Changing a small helical binder for ScpB

The target was ScpB from Bacillota, a subunit of the SMC-Scp complex: MNKDYVINLINAMLYANGEPITLSRFLQILEMEKEDFFEIMNEHIENLKKSKSGVLIRRVEDAYQMCTNPLYFTTVRQLFEKKKTETLSRAAYETLAIIAYNKEATRAKIEAIRGNSDSPLKTLLERGLIIEAGRLEAPGRPVLYKPAEEFYRAFDVSALDELIPLDNFDEEPEEESSETNDNQQLSE

The starting design was a 65-residue minibinder: MTRKELNYVSSNLTIRALRNEVRAIAPGSENEETAQAILDALEEDGQGYLVDEGIYDRIMEIAAQ

Folding the sequences together gives this model.
Amino acid sequence: MNKDYVINLINAMLYANGEPITLSRFLQILEMEKEDFFEIMNEHIENLKKSKSGVLIRRVEDAYQMCTNPLYFTTVRQLFEKKKTETLSRAAYETLAIIAYNKEATRAKIEAIRGNSDSPLKTLLERGLIIEAGRLEAPGRPVLYKPAEEFYRAFDVSALDELIPLDNFDEEPEEESSETNDNQQLSE
Amino acid sequence: MTRKELNYVSSNLTIRALRNEVRAIAPGSENEETAQAILDALEEDGQGYLVDEGIYDRIMEIAAQ
Repeated sequence: MNKDYVINLINAMLYANGEPITLSRFLQILEMEKEDFFEIMNEHIENLKKSKSGVLIRRVEDAYQMCTNPLYFTTVRQLFEKKKTETLSRAAYETLAIIAYNKEATRAKIEAIRGNSDSPLKTLLERGLIIEAGRLEAPGRPVLYKPAEEFYRAFDVSALDELIPLDNFDEEPEEESSETNDNQQLSE
Repeated sequence: MTRKELNYVSSNLTIRALRNEVRAIAPGSENEETAQAILDALEEDGQGYLVDEGIYDRIMEIAAQ
């Protein structure tokens, strides 16, 4: 297949599906080798950015997602004025953080970490930021929650591992050797 | 998951949401410059600090005007 034809297929598939399409599904349907697909797709993604296209494509985990270009958010958000006016509460952000950090969580796991989460869970479900992802095989078969497709777009997340703290995050010195130390020239 | 990890992740998500709201402000406007300066200061403070509702609300107010 010629490159321009593949690019048009990619756009048509993402638009028609409405949801992210996995890398493996793209390769299967297009009957392409992985490296050939990456070359075309990565060039296409960059060209959409350079041309200031109204729509972009972003990689989220092992899938690709079509989304609107943030350059046009001022105009585009007018389509959704009544939905976008509420900020998430701190409880909602904590609940979301637990779900995203753990990749999936039950209500019991969330409540063990932060406490009562009835209202935050309801808000996150209503906003489409989390989904019910099945049930845990445990007594009671509690619902598992995971980040929804909208979460990745709303928080500009390509992979949940991006949310994990860097090395040494929990190393609190017993002494507070606040750092007047020199930067070592050895870093970078 | 520790309380410090929870604070880090929730603050990181808040900053990411704020970044998207700043991108929605008209490019080059005084409001965009002000909101971006606040966001840059938050990002430069490093990871693990807590973004309170006051800072979030301030950026959202600028973005709405």

The binder's first helix lay across a largely hydrophobic patch of the target, including Y93, L96, A97, I98, F151, F155 and L163. Charged target residues such as R77, E94, D156 and E162 bordered it. Every structure and outcome here was computed, and no affinity was measured.

The first step, L13R/E21W/A24G, was predicted to be very damaging, leaving no reliable binding pose. Binder L13 had nestled among the target's Y93, L96, A97, F151, F155 and L163, where an arginine's charge would probably be unwelcome. Tryptophan also removed the acid that paired with target R77, and glycine tends to loosen helices.

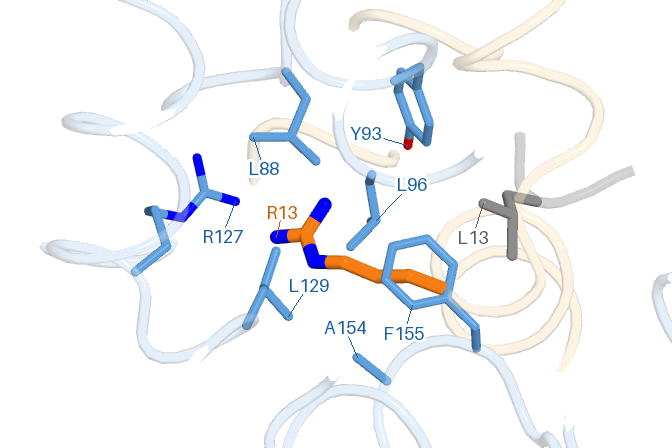
L13R on the earlier pose near target Y93, L96 and F155, with the old side chain gray, the new one orange and target residues blue. Throughout, dashed lines are the polar contacts of just the one model drawn; the text follows the consensus of the predictions, so the two can differ.

L13A/T14I/R16Y/A24D was also expected to hurt badly, and no pose could be trusted. Alanine would leave much of the leucine's space empty. Binder R16 had hydrogen-bonded to the backbone of target F155 and D156, formed a salt bridge with E162 and rested against F155, V157 and L163, a combination tyrosine could hardly reproduce.

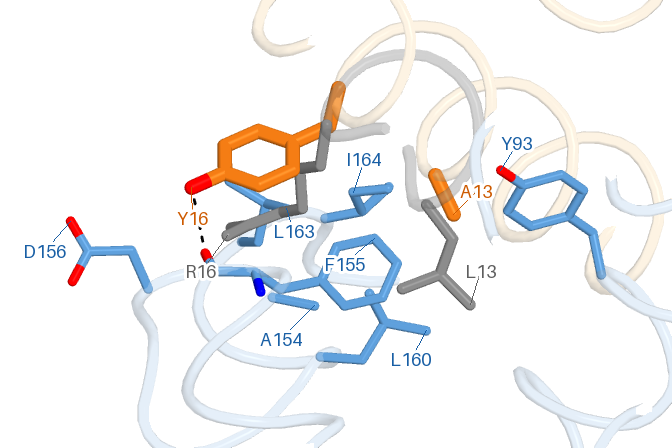
R16Y and L13A with target Y93, F155, D156 and L163.

For E5W/S10W/T14W, the prediction was damage, though less severe. Binder W5 touched target Y101 and P165 but gave up the glutamate's hydrogen bond to Y101 and its contact with F169. W10 spread over target R90, Y93 and E94, which serine had at most grazed, and W14 kept the contact with Y93. The added bulk apparently did not repay what was lost.

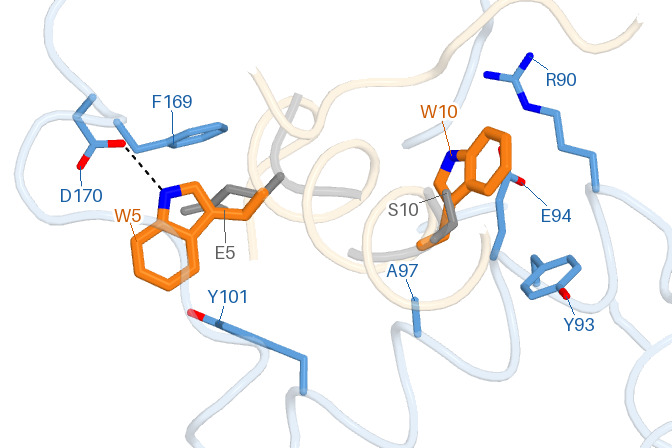
E5W and S10W with target R90, Y93, E94 and Y101.

L6W/V9L/L13F was predicted to be highly damaging, with no dependable pose. Binder L6 had sat against target E94 and I98, and V9 against A97 and L163. All three replacements were hydrophobic but larger, so they may have crowded an already close fit.

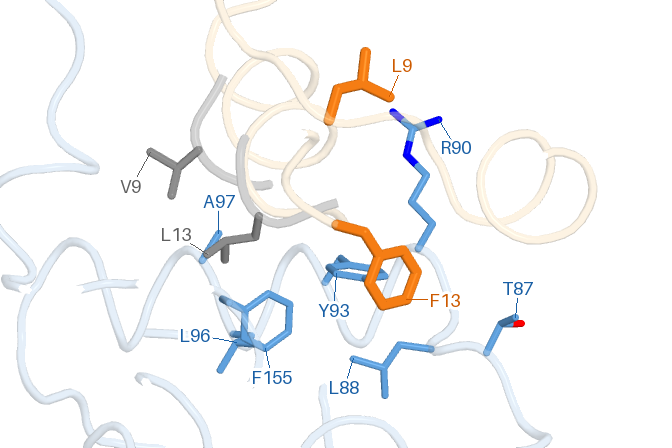
L13F and V9L on the earlier pose, near target Y93, L96, A97 and F155.

R16F/E21Q/L50V was expected to hurt a great deal, and the binder shifted. Its F16 still met target F155 and L163, but lacked arginine's hydrogen bonds and salt bridge. Binder Q21 lost the pairing with target R77, and V50 no longer reached R90. Some new contacts appeared, including binder A17 against target Y93, but they seemingly could not replace the polar anchors.

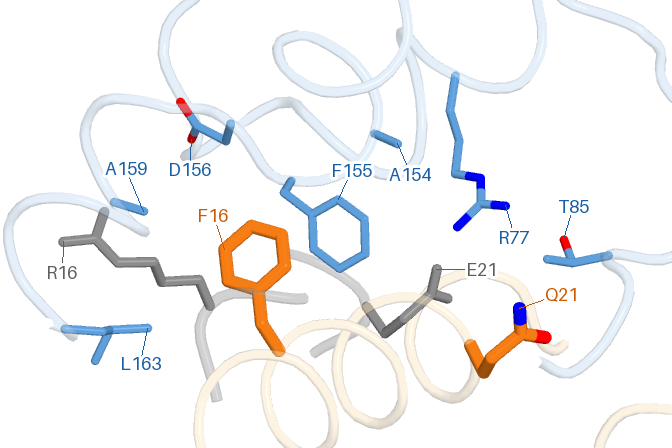
R16F and E21Q with target R77, F155, D156 and L163.

Heavy damage was predicted for M1W/E5Q/L6M/A26F, which gave no credible pose. Binder M1 had touched target I98, Y101 and I113, and L6 shared I98, so one hydrophobic corner was altered twice. Binder E5 had bonded to target Y101, while A26 had no lasting partner. The loss could not be traced to one mutation.

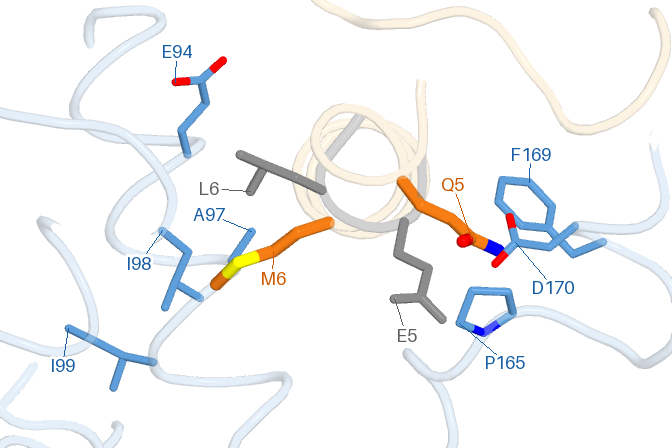
L6M and E5Q on the earlier pose, near target E94, I98, F169 and D170.

T2N/S10K/L13V/Y56W was expected to hurt severely, and the pose was again unresolved. Binder T2 and S10 had only brushed the target, and Y56 had leaned on target T87. L13V was the likeliest cause, since valine is shorter than leucine and less comfortable in a helix.

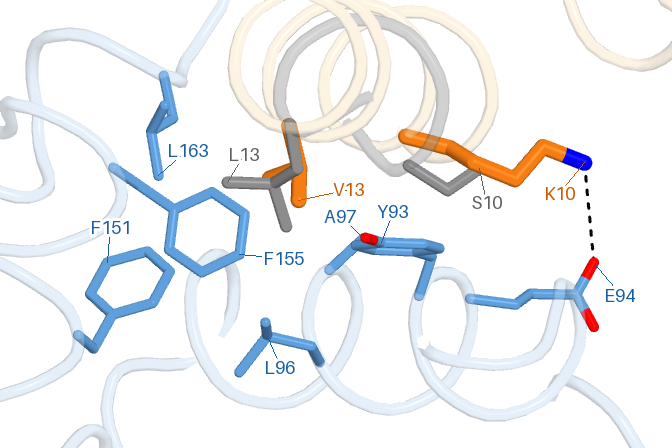
L13V and S10K with target Y93, E94, L96 and F155.

With M1Q/L13V/R16Y, the predicted damage was just as pronounced, and no convincing pose emerged. The step made binder M1 polar, shortened L13 and removed the charge of R16, potentially weakening three separate holds along the helix.

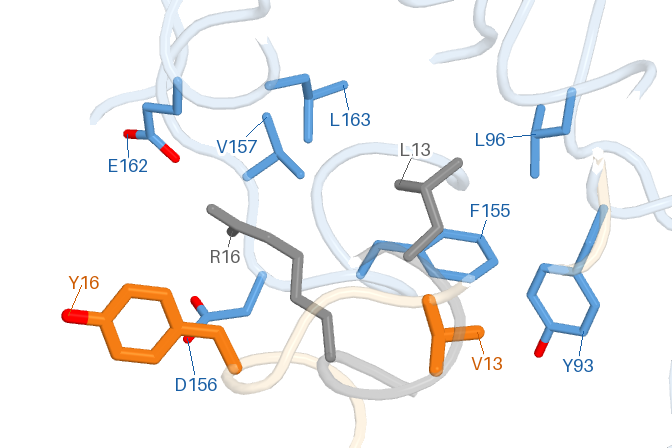
R16Y and L13V on the earlier pose, near target Y93, F155, D156 and E162.

S10N/L13T/R23K/A26L was predicted to be very damaging too, without a reliable pose. Threonine would bring a hydroxyl into the leucine's oily surroundings. Lysine kept the charge with which binder R23 had paired with target D156, and S10 and A26 had made little contact, so suspicion fell mainly on position 13.

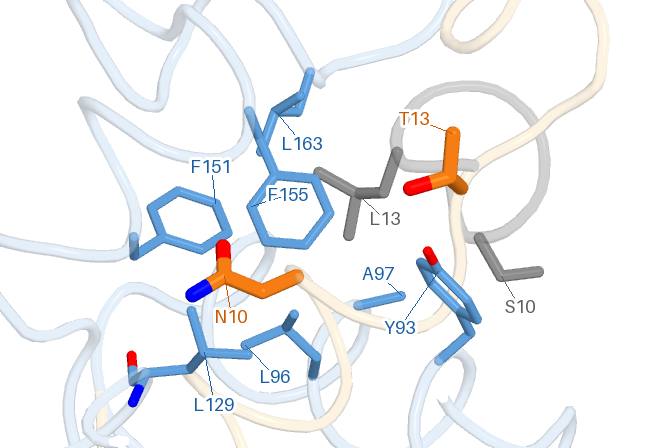
L13T and S10N on the earlier pose, near target Y93, L96, F151 and F155.

R16H/N20Y/E21V was expected to hurt greatly and left the pose uncertain. Histidine is shorter than arginine and mostly uncharged, tyrosine replaced the amide that bonded to the backbone of target A154, and valine could not pair with target R77. The starting design remained the running best.

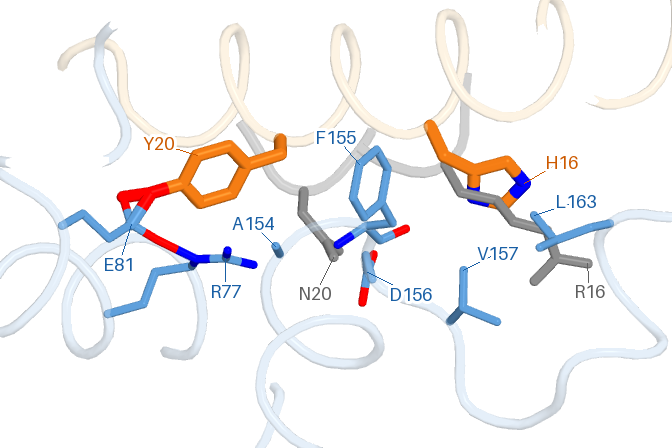
R16H and N20Y with target R77, A154, F155 and D156.

E5Q/N12S/Q47F was predicted to be advantageous and became the running best. Binder E5 had sat near target D170, acid beside acid. Neutral Q5 kept the hydrogen bond to target Y101 and the contact with F169, and added bonds to N168 and E171. Binder S12 only skimmed target L163, as asparagine had, and F47 had no consistent partner. Relieving the repulsion was a plausible explanation, though E5Q was never tried alone and had earlier been part of a damaging set.

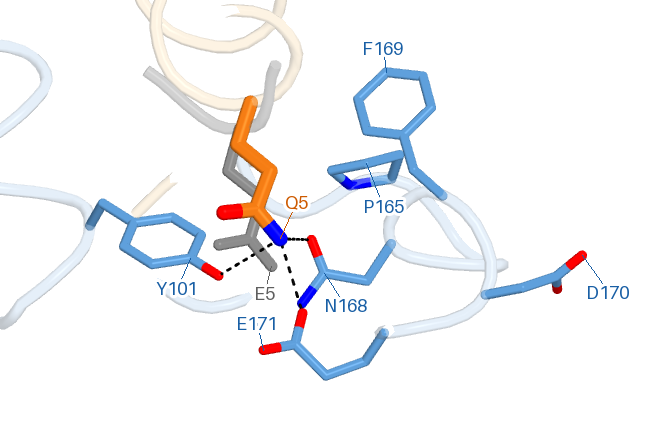
E5Q with target Y101, N168, F169, D170 and E171.

Added to that design, T14I/G28Y/N31D/Q36E was expected to help greatly, and it was carried forward. Binder G28 had made no regular contact, whereas Y28 lay against R58 and V60 on the target's strands and bonded to R58 through its backbone. Binder I14 kept threonine's contact with target Y93, and positions 31 and 36 stayed clear of the target. The pose shifted, bringing binder R19 into a salt bridge with target D156 and E21 against F73, while Q5 exchanged its bond to E171 for one to the backbone of N168. The tyrosine probably mattered by widening the interface, but its share was not isolated.

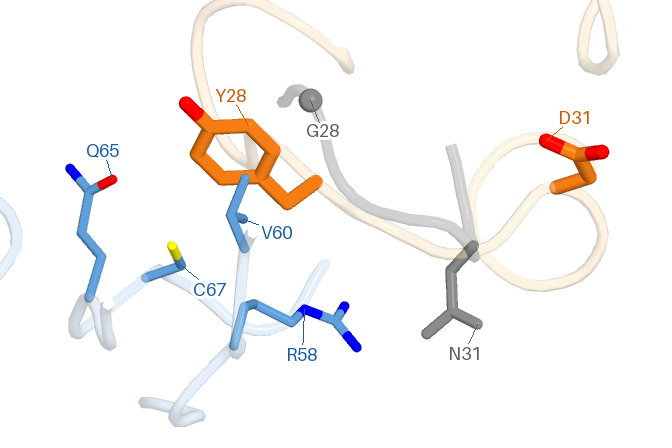
G28Y and N31D near target R58, V60, Q65 and C67, with the old binder laid onto the new pose.

Against this new running best, I14V/R16Y/A37T/D40E was predicted to be strongly damaging. Binder Y16 touched target F155, V157 and I164 and bonded to the backbone of E162, but arginine's salt bridge and its bonds to F155 and D156 were gone. Binder V14 still met target Y93, T37 lost alanine's contact with F73, and E40 found no partner. The pose moved, and binder Q5 let go of target Y101 and N168. Once more, a ring seemed a poor substitute for arginine.

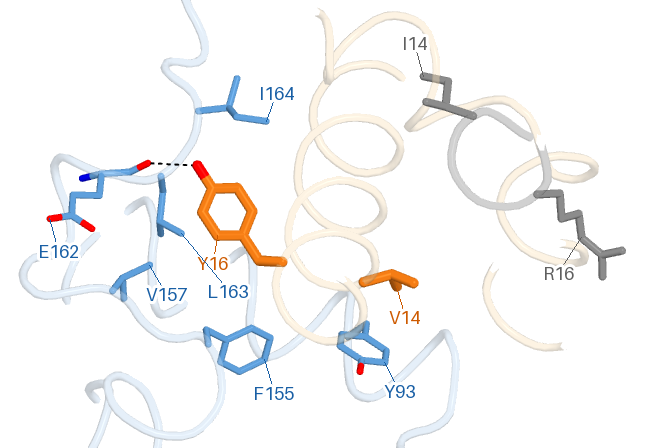
R16Y and I14V near target Y93, F155, V157 and E162, with the old binder laid onto the new pose.

M1N/T2N/S10K/A37M was expected to hurt, though more moderately. Binder N1 left methionine's place against target I98, Y101 and I113 for a hydrogen bond to D182, and Q5 lost contact with F169. Binder N2 gained a bond to target Y101, K10 reached E94 as well as Y93, and M37 added P70 to F73. Those gains may have been worth less than the lost hydrophobic packing.

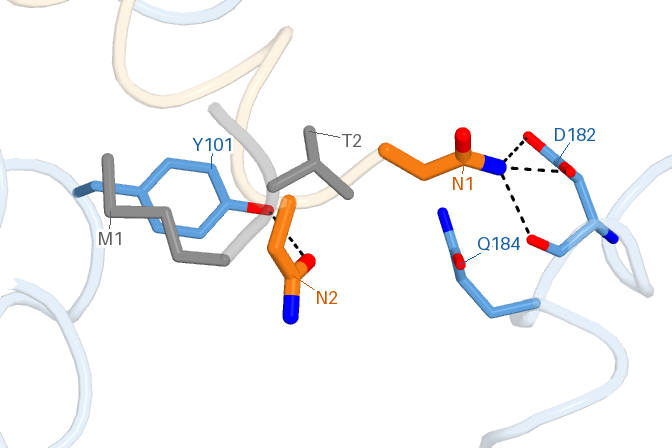
M1N and T2N near target Y101, D182 and Q184, with the old binder laid onto the new pose.

M1F/K4L/E33R/D45N was predicted to be very damaging. Binder F1 kept methionine's partners, but L4 lost lysine's contact with target F169, as did Q5. E33R broke a salt bridge with target R58, D45N broke one with R77, and binder S29 stopped bonding to R58. Losing the acids that faced these arginines was a likely cause.

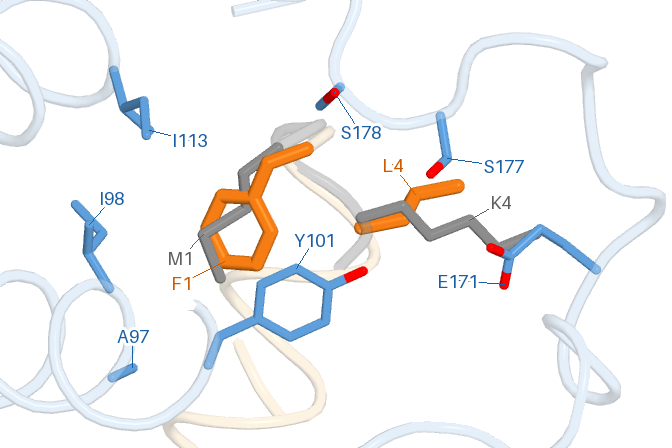
M1F and K4L with target I98, Y101, I113 and E171.

The best design overall carried E5Q/N12S/T14I/G28Y/N31D/Q36E/Q47F. It was predicted to bind far better than the start, with a confidently modelled interface in which binder F47 now rested on target S89, R90 and Y93.

Its sequence was: MTRKQLNYVSSSLIIRALRNEVRAIAPYSEDEETAEAILDALEEDGFGYLVDEGIYDRIMEIAAQ

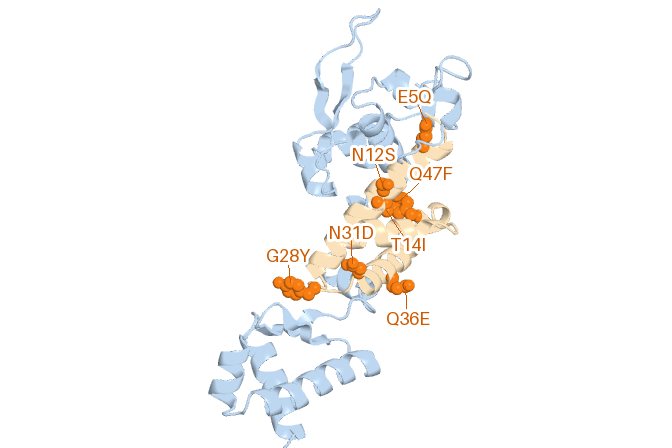
The final complex, with the target pale blue, the binder pale orange and side chains that differ from the start as orange spheres.

The predictions favored a binder anchored by leucine at position 13, in the target's Y93/L96/F151/F155 pocket, and arginine at 16, reaching the F155 and D156 backbone and E162. Every set that replaced either fared far worse, although other mutations always came along. Binder M1, L6 and V9 supplied modestly sized hydrophobic side chains along target A97 and I98.

Around that core, the predictions favored neutral glutamine at binder position 5 near the target's acidic D170, tyrosine at 28 against target R58 and V60, and acids at binder positions 21, 33 and 45 facing target R77 and R58. They argued against resizing the central leucine or making it polar, trading the arginine for a ring, crowding the first helix with large aromatics, and removing the acids that met the target's arginines.